# Side-chain swaps in a minibinder against a PNKP phosphatase domain protein

A lone tryptophan sits in a loop at one edge of the site examined here, on a polynucleotide kinase PNKP phosphatase domain-containing protein from Actinomycetota. The site also takes in largely hydrophobic strand residues and a helix that mixes small apolar side chains with charged ones.

Target sequence: MTDGAAPQGDRPPGVAVLDLDGVLADTRHRLHHVAGGRPRWAAFFAAAKDDPVHPEGRAVVEEVLARGLDVVYLSGRPERTAAATRAWLLRHDLPDAPLLLRADDDRRPATAVKIAHLRRLARRARVVVLVDDDPAVVTAVRALRPPLAASVLHATWQPRDDATDRGQHGTGRT

Starting 69-residue minibinder: MKKVTVTAYLVEFDASSEEDMEKKIDAWFKERGIDPDGPNVKKHVSKLSQNPETGIIRYVLVVVYRKEE

Co-folded model of the target and the binder:
């Protein structure tokens, strides 16, 4: 009903765009790898297979699926982690859905990486909600005109600190 | 020993103004016995669209609620 005059094939379902680290994936057990002056990025990403799922994030996934939304994952993790990330999603019974990651050679801030993905996605899909725990991402997306997402939920169930910020950049840039 | 249940809600609704939207959100929480300002609630409301002929605004409310049982 929303467009009233749609020519054919009702518009595709809306999309929920979900961050991984700090939203679905509890990263706290592995933050020590990147907390010091000599971050151990290989160990940090290797430990991601052992991340617990945040129950808040799982509840969001369950609700967006109940509403008939498609899921798209949007993460600052590097593309080289894609296979391990998909295995983790499968093991935890989270949706098998498109996974938008940071290109391995992309050194831009997380905001730039994620907004570029959102812009491309918004051309072909209605983004109903973005869920992200990074306050810089939340602030930047909420400020966009025209909006790329109808709603932006700031996930605060994993507390943030310097190690969390470093881990979510994924490239050793803080 | 208490159990913790985490529930999420995604609610689309119409309102004629920001004031009307706030009243409808308050009513939504009251109907469910949830304190919208409590420490166990995360929420965000956004304008989805506006009908140019009527001025009616479509909103989306997202809520994550942690309940101890």
């Amino acid at each position: 009903m929303t467009d009233g005059a749609a020519p054919q094939g009702d518009r595709p379902p809306g999309v929920a765009v979900l961050d991984l680290d700090g939203v679905l994936a509890d990263t706290r057990h592995r933050l020590h790898h990147v907390a010091g002056g000599r971050p151990r990025w290989a160990a940090f990403f290797a430990a991601a297979k052992d991340d617990p799922v945040h129950p808040e994030g799982r509840a969001v996934v369950e609700e967006v699926l109940a509403r008939g939304l498609d899921v798209v994952y949007l993460s600052g993790r590097p593309e080289r982690t894609a296979a391990a990330t998909r295995a983790w999603l499968l093991r935890h019974d989270l949706p098998d859905a498109p996974l938008l990651l940071r290109a391995d050679d992309d050194r831009r801030p997380a905001t730039a990486v994620k907004i570029a993905h959102l812009r491309r996605l918004a051309r072909r899909a209605r983004v109903v909600v973005l869920v992200d725990d990074d306050p810089a991402v939340v602030t930047a997306v909420r400020a966009l005109r025209p909006p790329l997402a109808a709603s932006v939920l700031h996930a605060t169930w994993q507390p943030r600190d310097d190690a969390t910020d470093r881990g979510q950049h994924g490239t050793g840039r803080t | 020993m208490k159990k913790v249940t985490v529930t999420a809600y995604l609610v689309e609704f119409d309102a004629s103004s920001e004031e009307d939207m706030e009243k409808k959100i308050d009513a939504w929480f009251k109907e469910r016995g949830i304190d919208p300002d409590g420490p166990n609630v995360k929420k965000h409301v956004s304008k989805l669209s506006q009908n140019p002929e009527t001025g009616i605004i479509r909103y989306v409310l997202v809520v994550v609620y942690r309940k101890e049982e």

All structures were generated by a model, and all effects on binding were predicted from them rather than measured.

At the start, the binder's first strand laid V6, A8 and L10 along the target helix from P55 to R67. Its second strand presented K42, H44, S46 and L48 to the target's A150–T156 stretch and R142. On its third strand, V62 met target L153, and V64 met target E56 and the tryptophan, W157. Each step altered the best design so far, called the template.

## L48F/V62I

The paired swap L48F/V62I was predicted to strengthen binding greatly, and it became the template. Binder L48 had rested against target A150, whereas phenylalanine also reached R126. Binder I62 kept the contact with target L153 and added V129, while binder L10 picked up target L69. The larger apolar side chains plausibly covered more of the target, although their contributions were not separated.

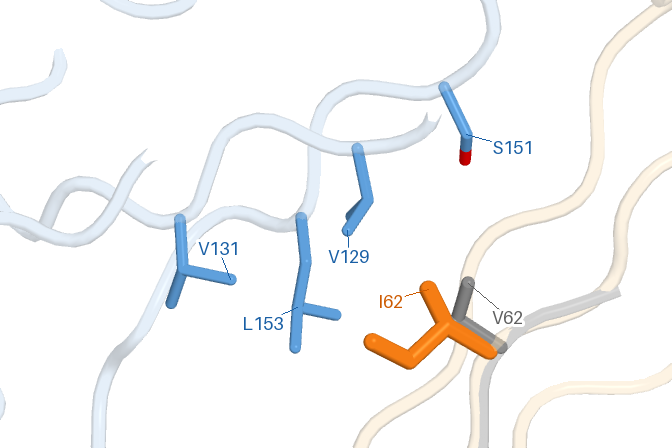
Binder V62I beside target V129, V131, S151 and L153, with the old side chain gray, the new one orange and target residues blue. In every panel, a dashed line is a polar contact in that particular model; only those that persist from model to model count as bonds in the text.

## A8M

Predicted affinity fell sharply with A8M, and the swap was dropped. The alanine, on the binder's first strand, had nestled against A59, V60 and E63 of the target helix. With methionine, the binder could not be placed reliably. The likely reason is that a space suited to a methyl group could not take a long side chain, even a hydrophobic one.

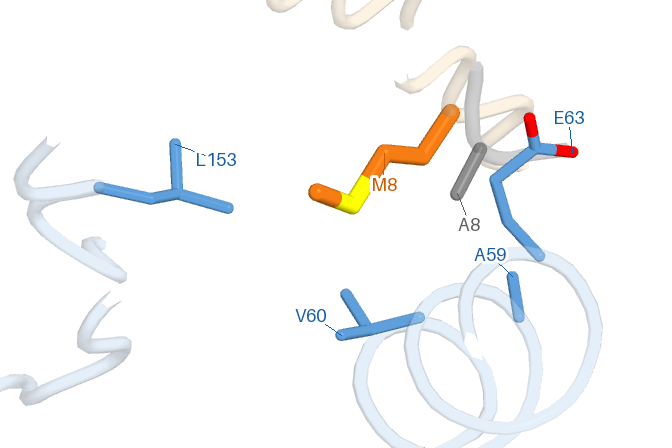
Binder A8M with target A59, V60, E63 and L153.

## T7S/L10E/F48Q

T7S/L10E/F48Q was predicted to be highly damaging, leaving the template unchanged. Binder L10 had lain against target E63, R67, L69 and V128, with backbone hydrogen bonds to E63 and R67. Binder F48 had covered target R126 and A150, while T7 only grazed target A59. The variant gave no dependable arrangement. Losing hydrophobic surface and bringing a carboxylate near target E63 could both have contributed.

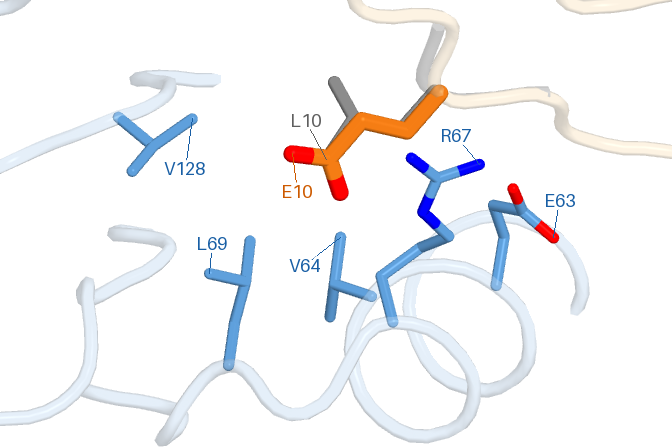
Binder L10E, overlaid on the template's pose, among target E63, V64, R67, L69 and V128.

## K42N/H44W/K47F

The second-strand swaps K42N/H44W/K47F were predicted to weaken binding substantially and were not kept. Binder H44 had hydrogen-bonded to target R142 and lain against V152 and L153; tryptophan retained only a contact with R142, without the bond. Binder N42 preserved the bond to target T156 and added one to the H154 backbone, position 47 stayed peripheral, and binder L10 lost target L69. Removing the compact, polar histidine was a plausible cause, though it was not tested alone.

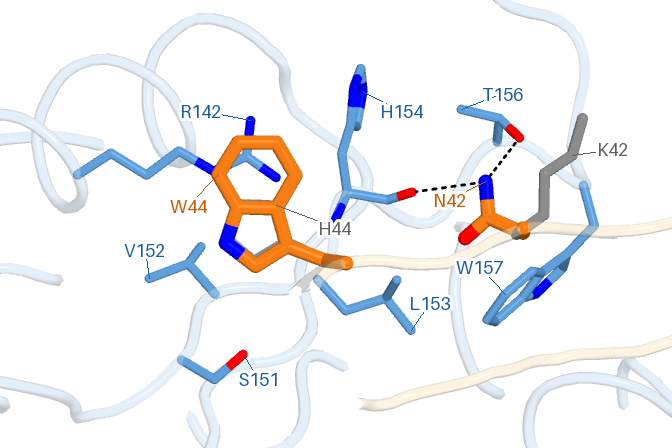
Binder H44W and K42N with target R142, V152, L153, H154 and T156.

## T7S/I25V/K42T

T7S/I25V/K42T was predicted to be advantageous, and all three swaps entered the template. At binder position 42, lysine's hydrogen bond to target T156 gave way to threonine's contacts with L153 and W157. A short, branched side chain with a methyl group may suit that apolar patch. Binder S7 still only brushed target A59, and V25, in the binder's helix, came faintly into contact with target M1. Position 42 changed most visibly, but the gain belonged to the set.

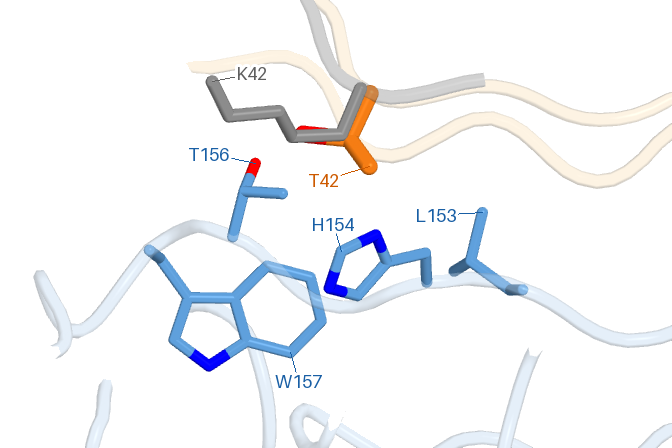
Binder K42T beside target L153, H154, T156 and W157.

## V6I/S46F

With V6I/S46F, predicted affinity fell steeply, so the template stood. Binder I6 met target P55 and E56 just as valine had. Binder F46 lay against target A150 and S151 but could not reproduce serine's hydrogen bond to the A150 backbone. Although binder F48 gained target V128, binder H44 lost its hold on target R142 and V152. The bulky ring may have lifted this part of the second strand away.

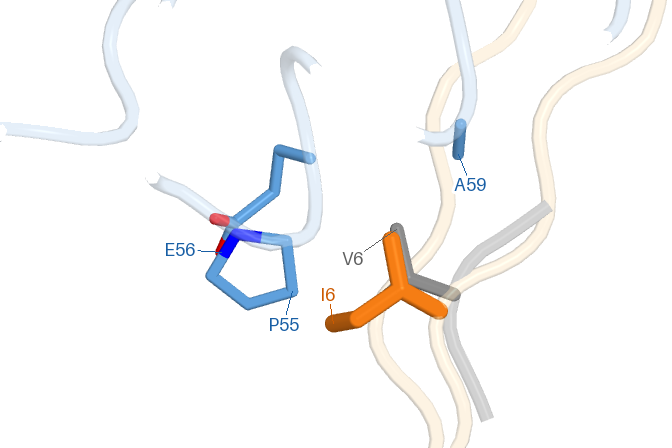
Binder V6I with target P55, E56 and A59.

## I62V

The reversion I62V was predicted to be tolerated, with no clear change, and the template kept isoleucine. Valine on the third strand held target L153 but no longer reached V129, while binder L10 exchanged its packing against target R67 for V128. In this background, the extra reach of isoleucine appeared dispensable.

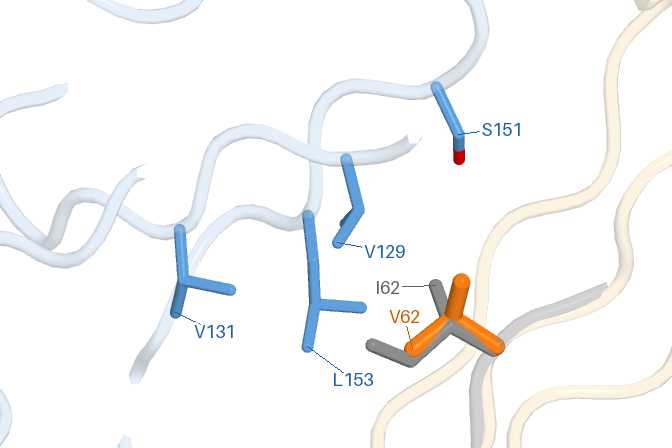
Binder I62V with target V129, V131, S151 and L153.

## S7D/Y9E/K43G

A large fall in predicted affinity followed S7D/Y9E/K43G, which was set aside. Before and after, binder positions 7, 9 and 43 made only glancing contact with target A59, E63 and L153, respectively, so the contacts did not explain the result. The new carboxylates may have been repelled by the glutamates of the target helix, or glycine may have loosened the binder's sheet.

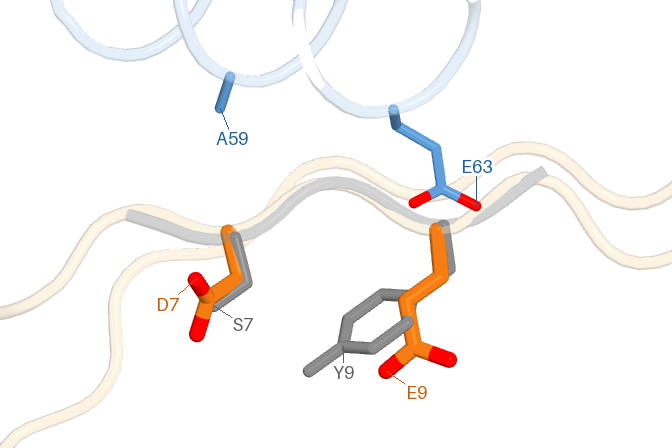
Binder Y9E and S7D near target A59 and E63.

## E12V/V64F

E12V/V64F was predicted to weaken binding severely and was discarded. Binder E12 had only skirted target D3, G4 and V128, whereas binder V64 had fitted against target E56 and W157. No trustworthy complex emerged for the variant. Crowding by phenylalanine beside the tryptophan is a reasonable guess, but an effect of E12V could not be excluded.

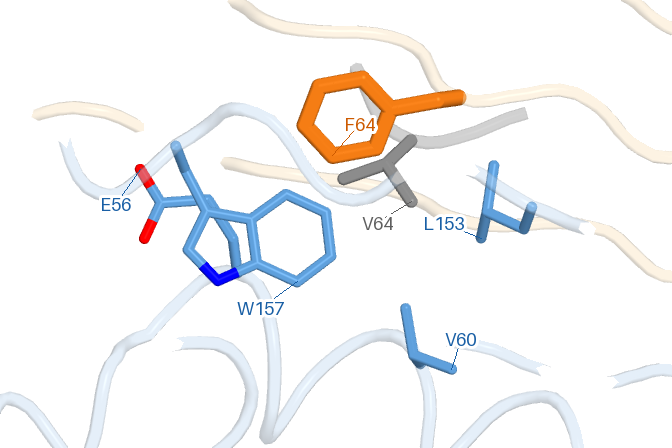
Binder V64F with target E56, V60, L153 and W157.

## K24R

K24R left predicted affinity essentially level and was not adopted. The lysine, in the binder's helix, had just reached target M1, and arginine made no consistent contact. A swap that preserved charge at the margin of the interface would be expected to matter little.

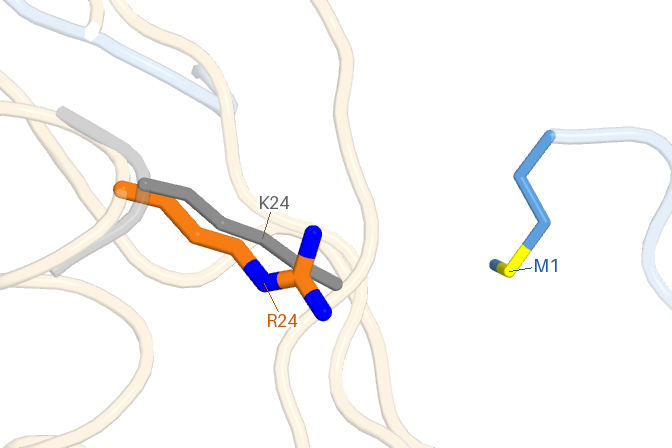
Binder K24R and target M1.

## K43N/F48L/I62V

The combination K43N/F48L/I62V was predicted to be tolerated, without displacing the template. Binder L48 lost target R126 and only grazed A150, V62 lost target V129, and position 43 remained marginal. Binder S46 gained a hydrogen bond to target S151, while binder H44 and V60 lost target L153 and S151, respectively.

This step undid both swaps from the large initial gain at no evident cost. The new bond or the other swaps now present may have compensated, but the contacts did not settle the matter.

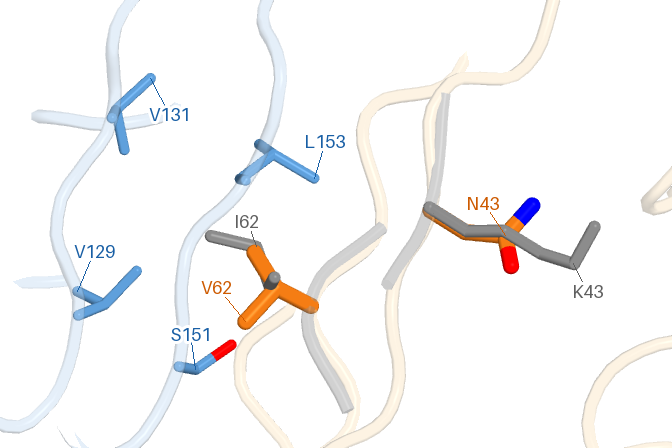
Binder I62V and K43N with target V129, V131, S151 and L153.

## V11I

Predicted binding was about the same with V11I, and valine stayed in the template. Either side chain at this first-strand position rested against target M1. Both are branched, apolar and well suited to strands, and the added carbon found no new partner.

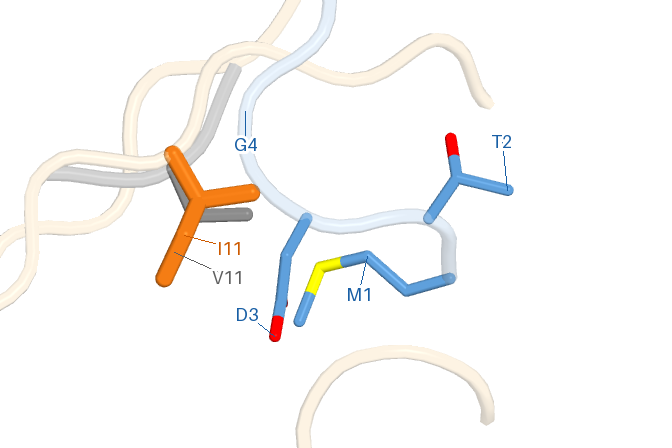
Binder V11I beside target M1, T2, D3 and G4.

## A8S/W28L/S46H

A8S/W28L/S46H was predicted to be very damaging and went no further. Binder S8 kept alanine's contacts with target A59, V60 and E63, but brought a hydroxyl into a partly apolar space. Binder H46, like phenylalanine before it, lay against target A150 and S151 at the expense of the bond to the A150 backbone. Target M1 lost contact with binder positions 28 and 13. Any of these changes could have contributed.

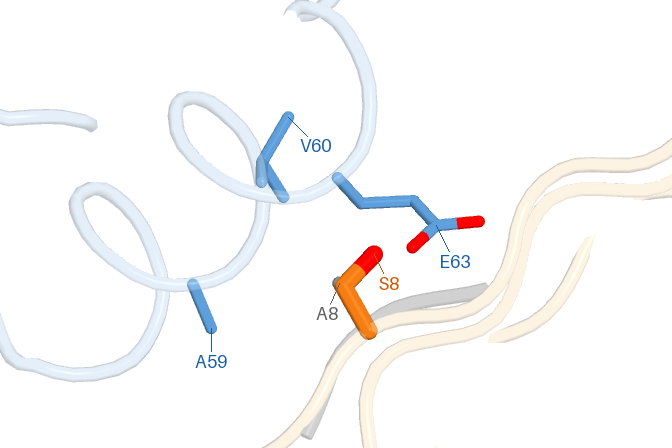
Binder A8S with target A59, V60 and E63.

## A8D/F13M

Predicted affinity fell far below the template's with A8D/F13M, and neither swap was retained. Binder A8 had sat closely against the target helix and F13 against target M1, but the variant's placement was too uncertain to assign new contacts. Aspartate would add both bulk and negative charge beside target V60 and E63, a probable liability whatever F13M contributed.

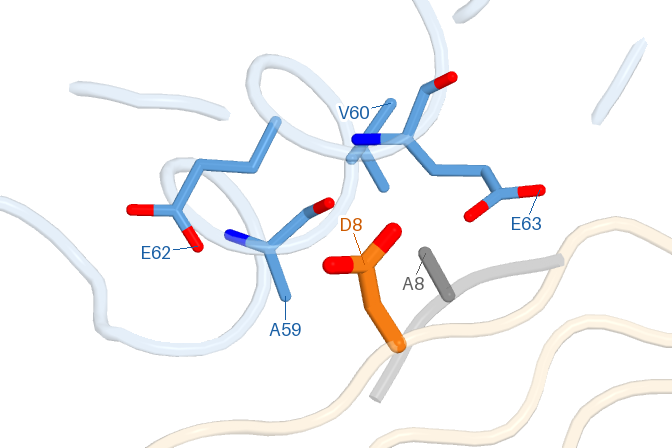
Binder A8D with target A59, V60, E62 and E63.

## Y9F/I62Y

Y9F/I62Y was predicted to weaken binding markedly, and the template was kept. Binder position 9 remained at the fringe of target E63. Binder Y62 held target V129 and L153 and added S151, to which binder S46 also gained a hydrogen bond. However, binder T42 lost target L153, and binder F13 and W28 both lost target M1. The tyrosine may have won local contact by shifting the rest of the binder.

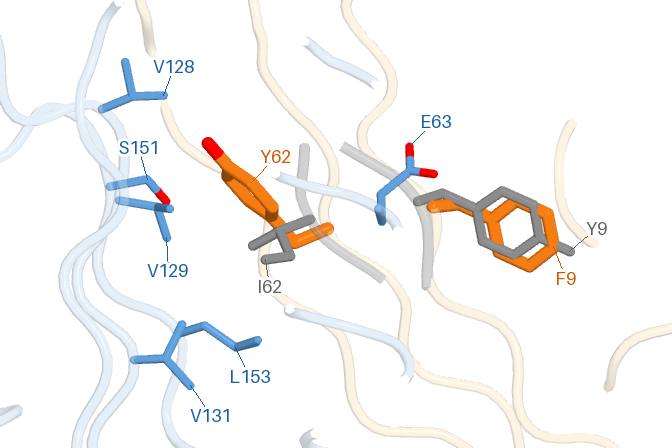
Binder I62Y and Y9F with target E63, V129, S151 and L153.

## A8G/K24I

A8G/K24I was predicted to be damaging, though less so than the earlier variants at position 8, and was not carried forward. Without its methyl group, binder position 8 lost target V60 and only skimmed A59 and E63. Binder I24 gave up a faint contact with target M1. Since K24R had shed that contact harmlessly, glycine was the likelier cause, perhaps by leaving a gap or making the strand more flexible.

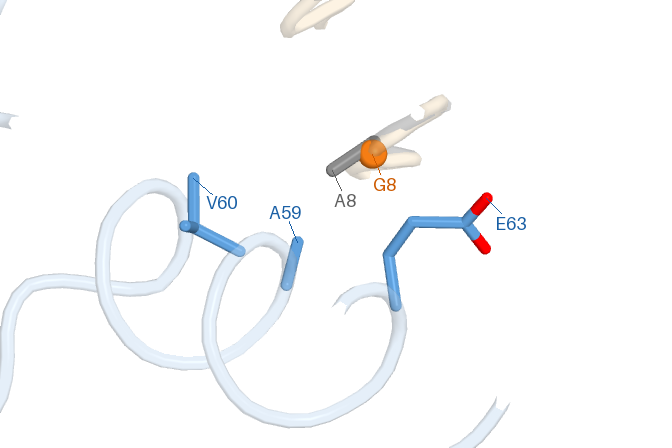
Binder A8G with target A59, V60 and E63.

## V60L

Predicted affinity rose with V60L, which joined the template. On the binder's third strand, valine had pressed against target S151, whereas leucine made only light contact with S151 and V128. The gains lay elsewhere: binder L10 reached target V64, S46 hydrogen-bonded to target S151, and F48 formed a backbone hydrogen bond to target R126. Binder H44 lost target L153. The longer side chain seems to have acted indirectly, by adjusting how the sheet was seated.

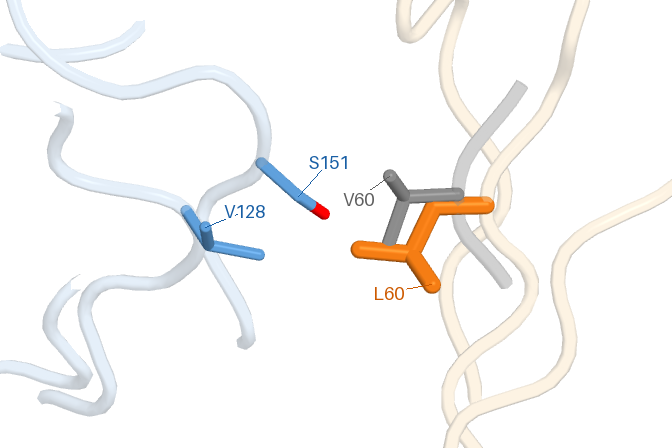
Binder V60L beside target V128 and S151.

## A8E/V64T

A8E/V64T was predicted to be severely damaging, and the template remained as it was. Binder A8 had faced target A59, V60 and E63, and binder V64 had met target E56 and W157; the variant had no reliable binding geometry. Glutamate was probably too large and too acidic for position 8, while threonine would have kept valine's shape but put a hydroxyl beside the tryptophan.

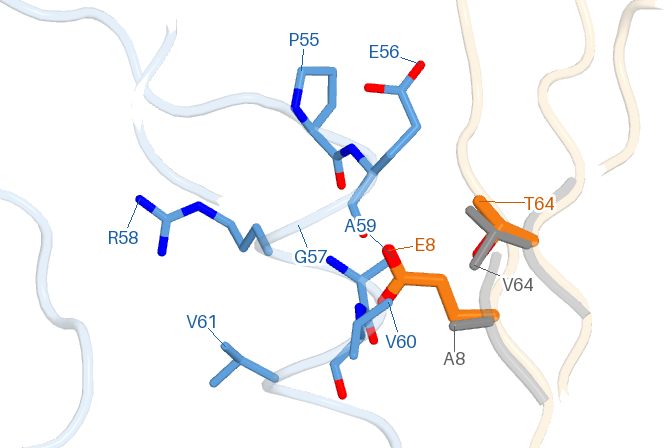
Binder A8E and V64T, overlaid on the template's pose, with target residues P55 through V61.

## What the target wants from a binder

The best design carried T7S/I25V/K42T/L48F/V60L/V62I and was predicted to bind far more strongly than the start, with a confidently modelled interface.

Final sequence: MKKVTVSAYLVEFDASSEEDMEKKVDAWFKERGIDPDGPNVTKHVSKFSQNPETGIIRYLLIVVYRKEE

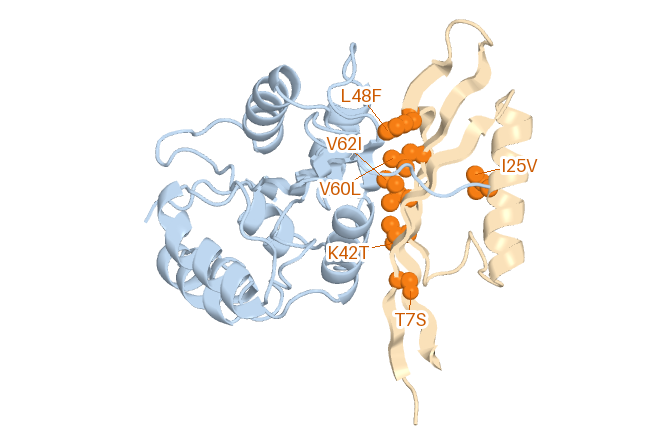
The whole final complex, with the target pale blue, the binder pale orange and side chains that differ from the start as orange spheres.

The predictions favored a sheet face of small and medium, mostly apolar side chains. Against the target helix, binder position 8 was best served by alanine: methionine alone was damaging, as was every combination containing glycine, serine, aspartate or glutamate there. Binder V6 and L10 flanked it with hydrophobic contacts, and binder R66 formed a salt bridge with target E56.

On the binder's second strand, the favored pattern was threonine at 42 against target L153 and W157, histidine at 44 bonded to target R142, and serine at 46 bonded to target A150 and S151. Position 48 accepted phenylalanine or, in one background, leucine. The third strand did best with aliphatic residues: leucine at 60, the only swap predicted to be advantageous in isolation, isoleucine or valine at 62, and valine at 64 beside target W157. Conservative swaps at binder positions 11 and 24 made little difference.

The predictions disfavored variants with new acidic residues along the binder's first strand, or with bulkier rings at positions 44, 46, 62 or 64. Those cautions rest on combined swaps, but together they suggest keeping side chains compact across the middle of the interface and preserving the hydrogen bonds of binder H44 and S46.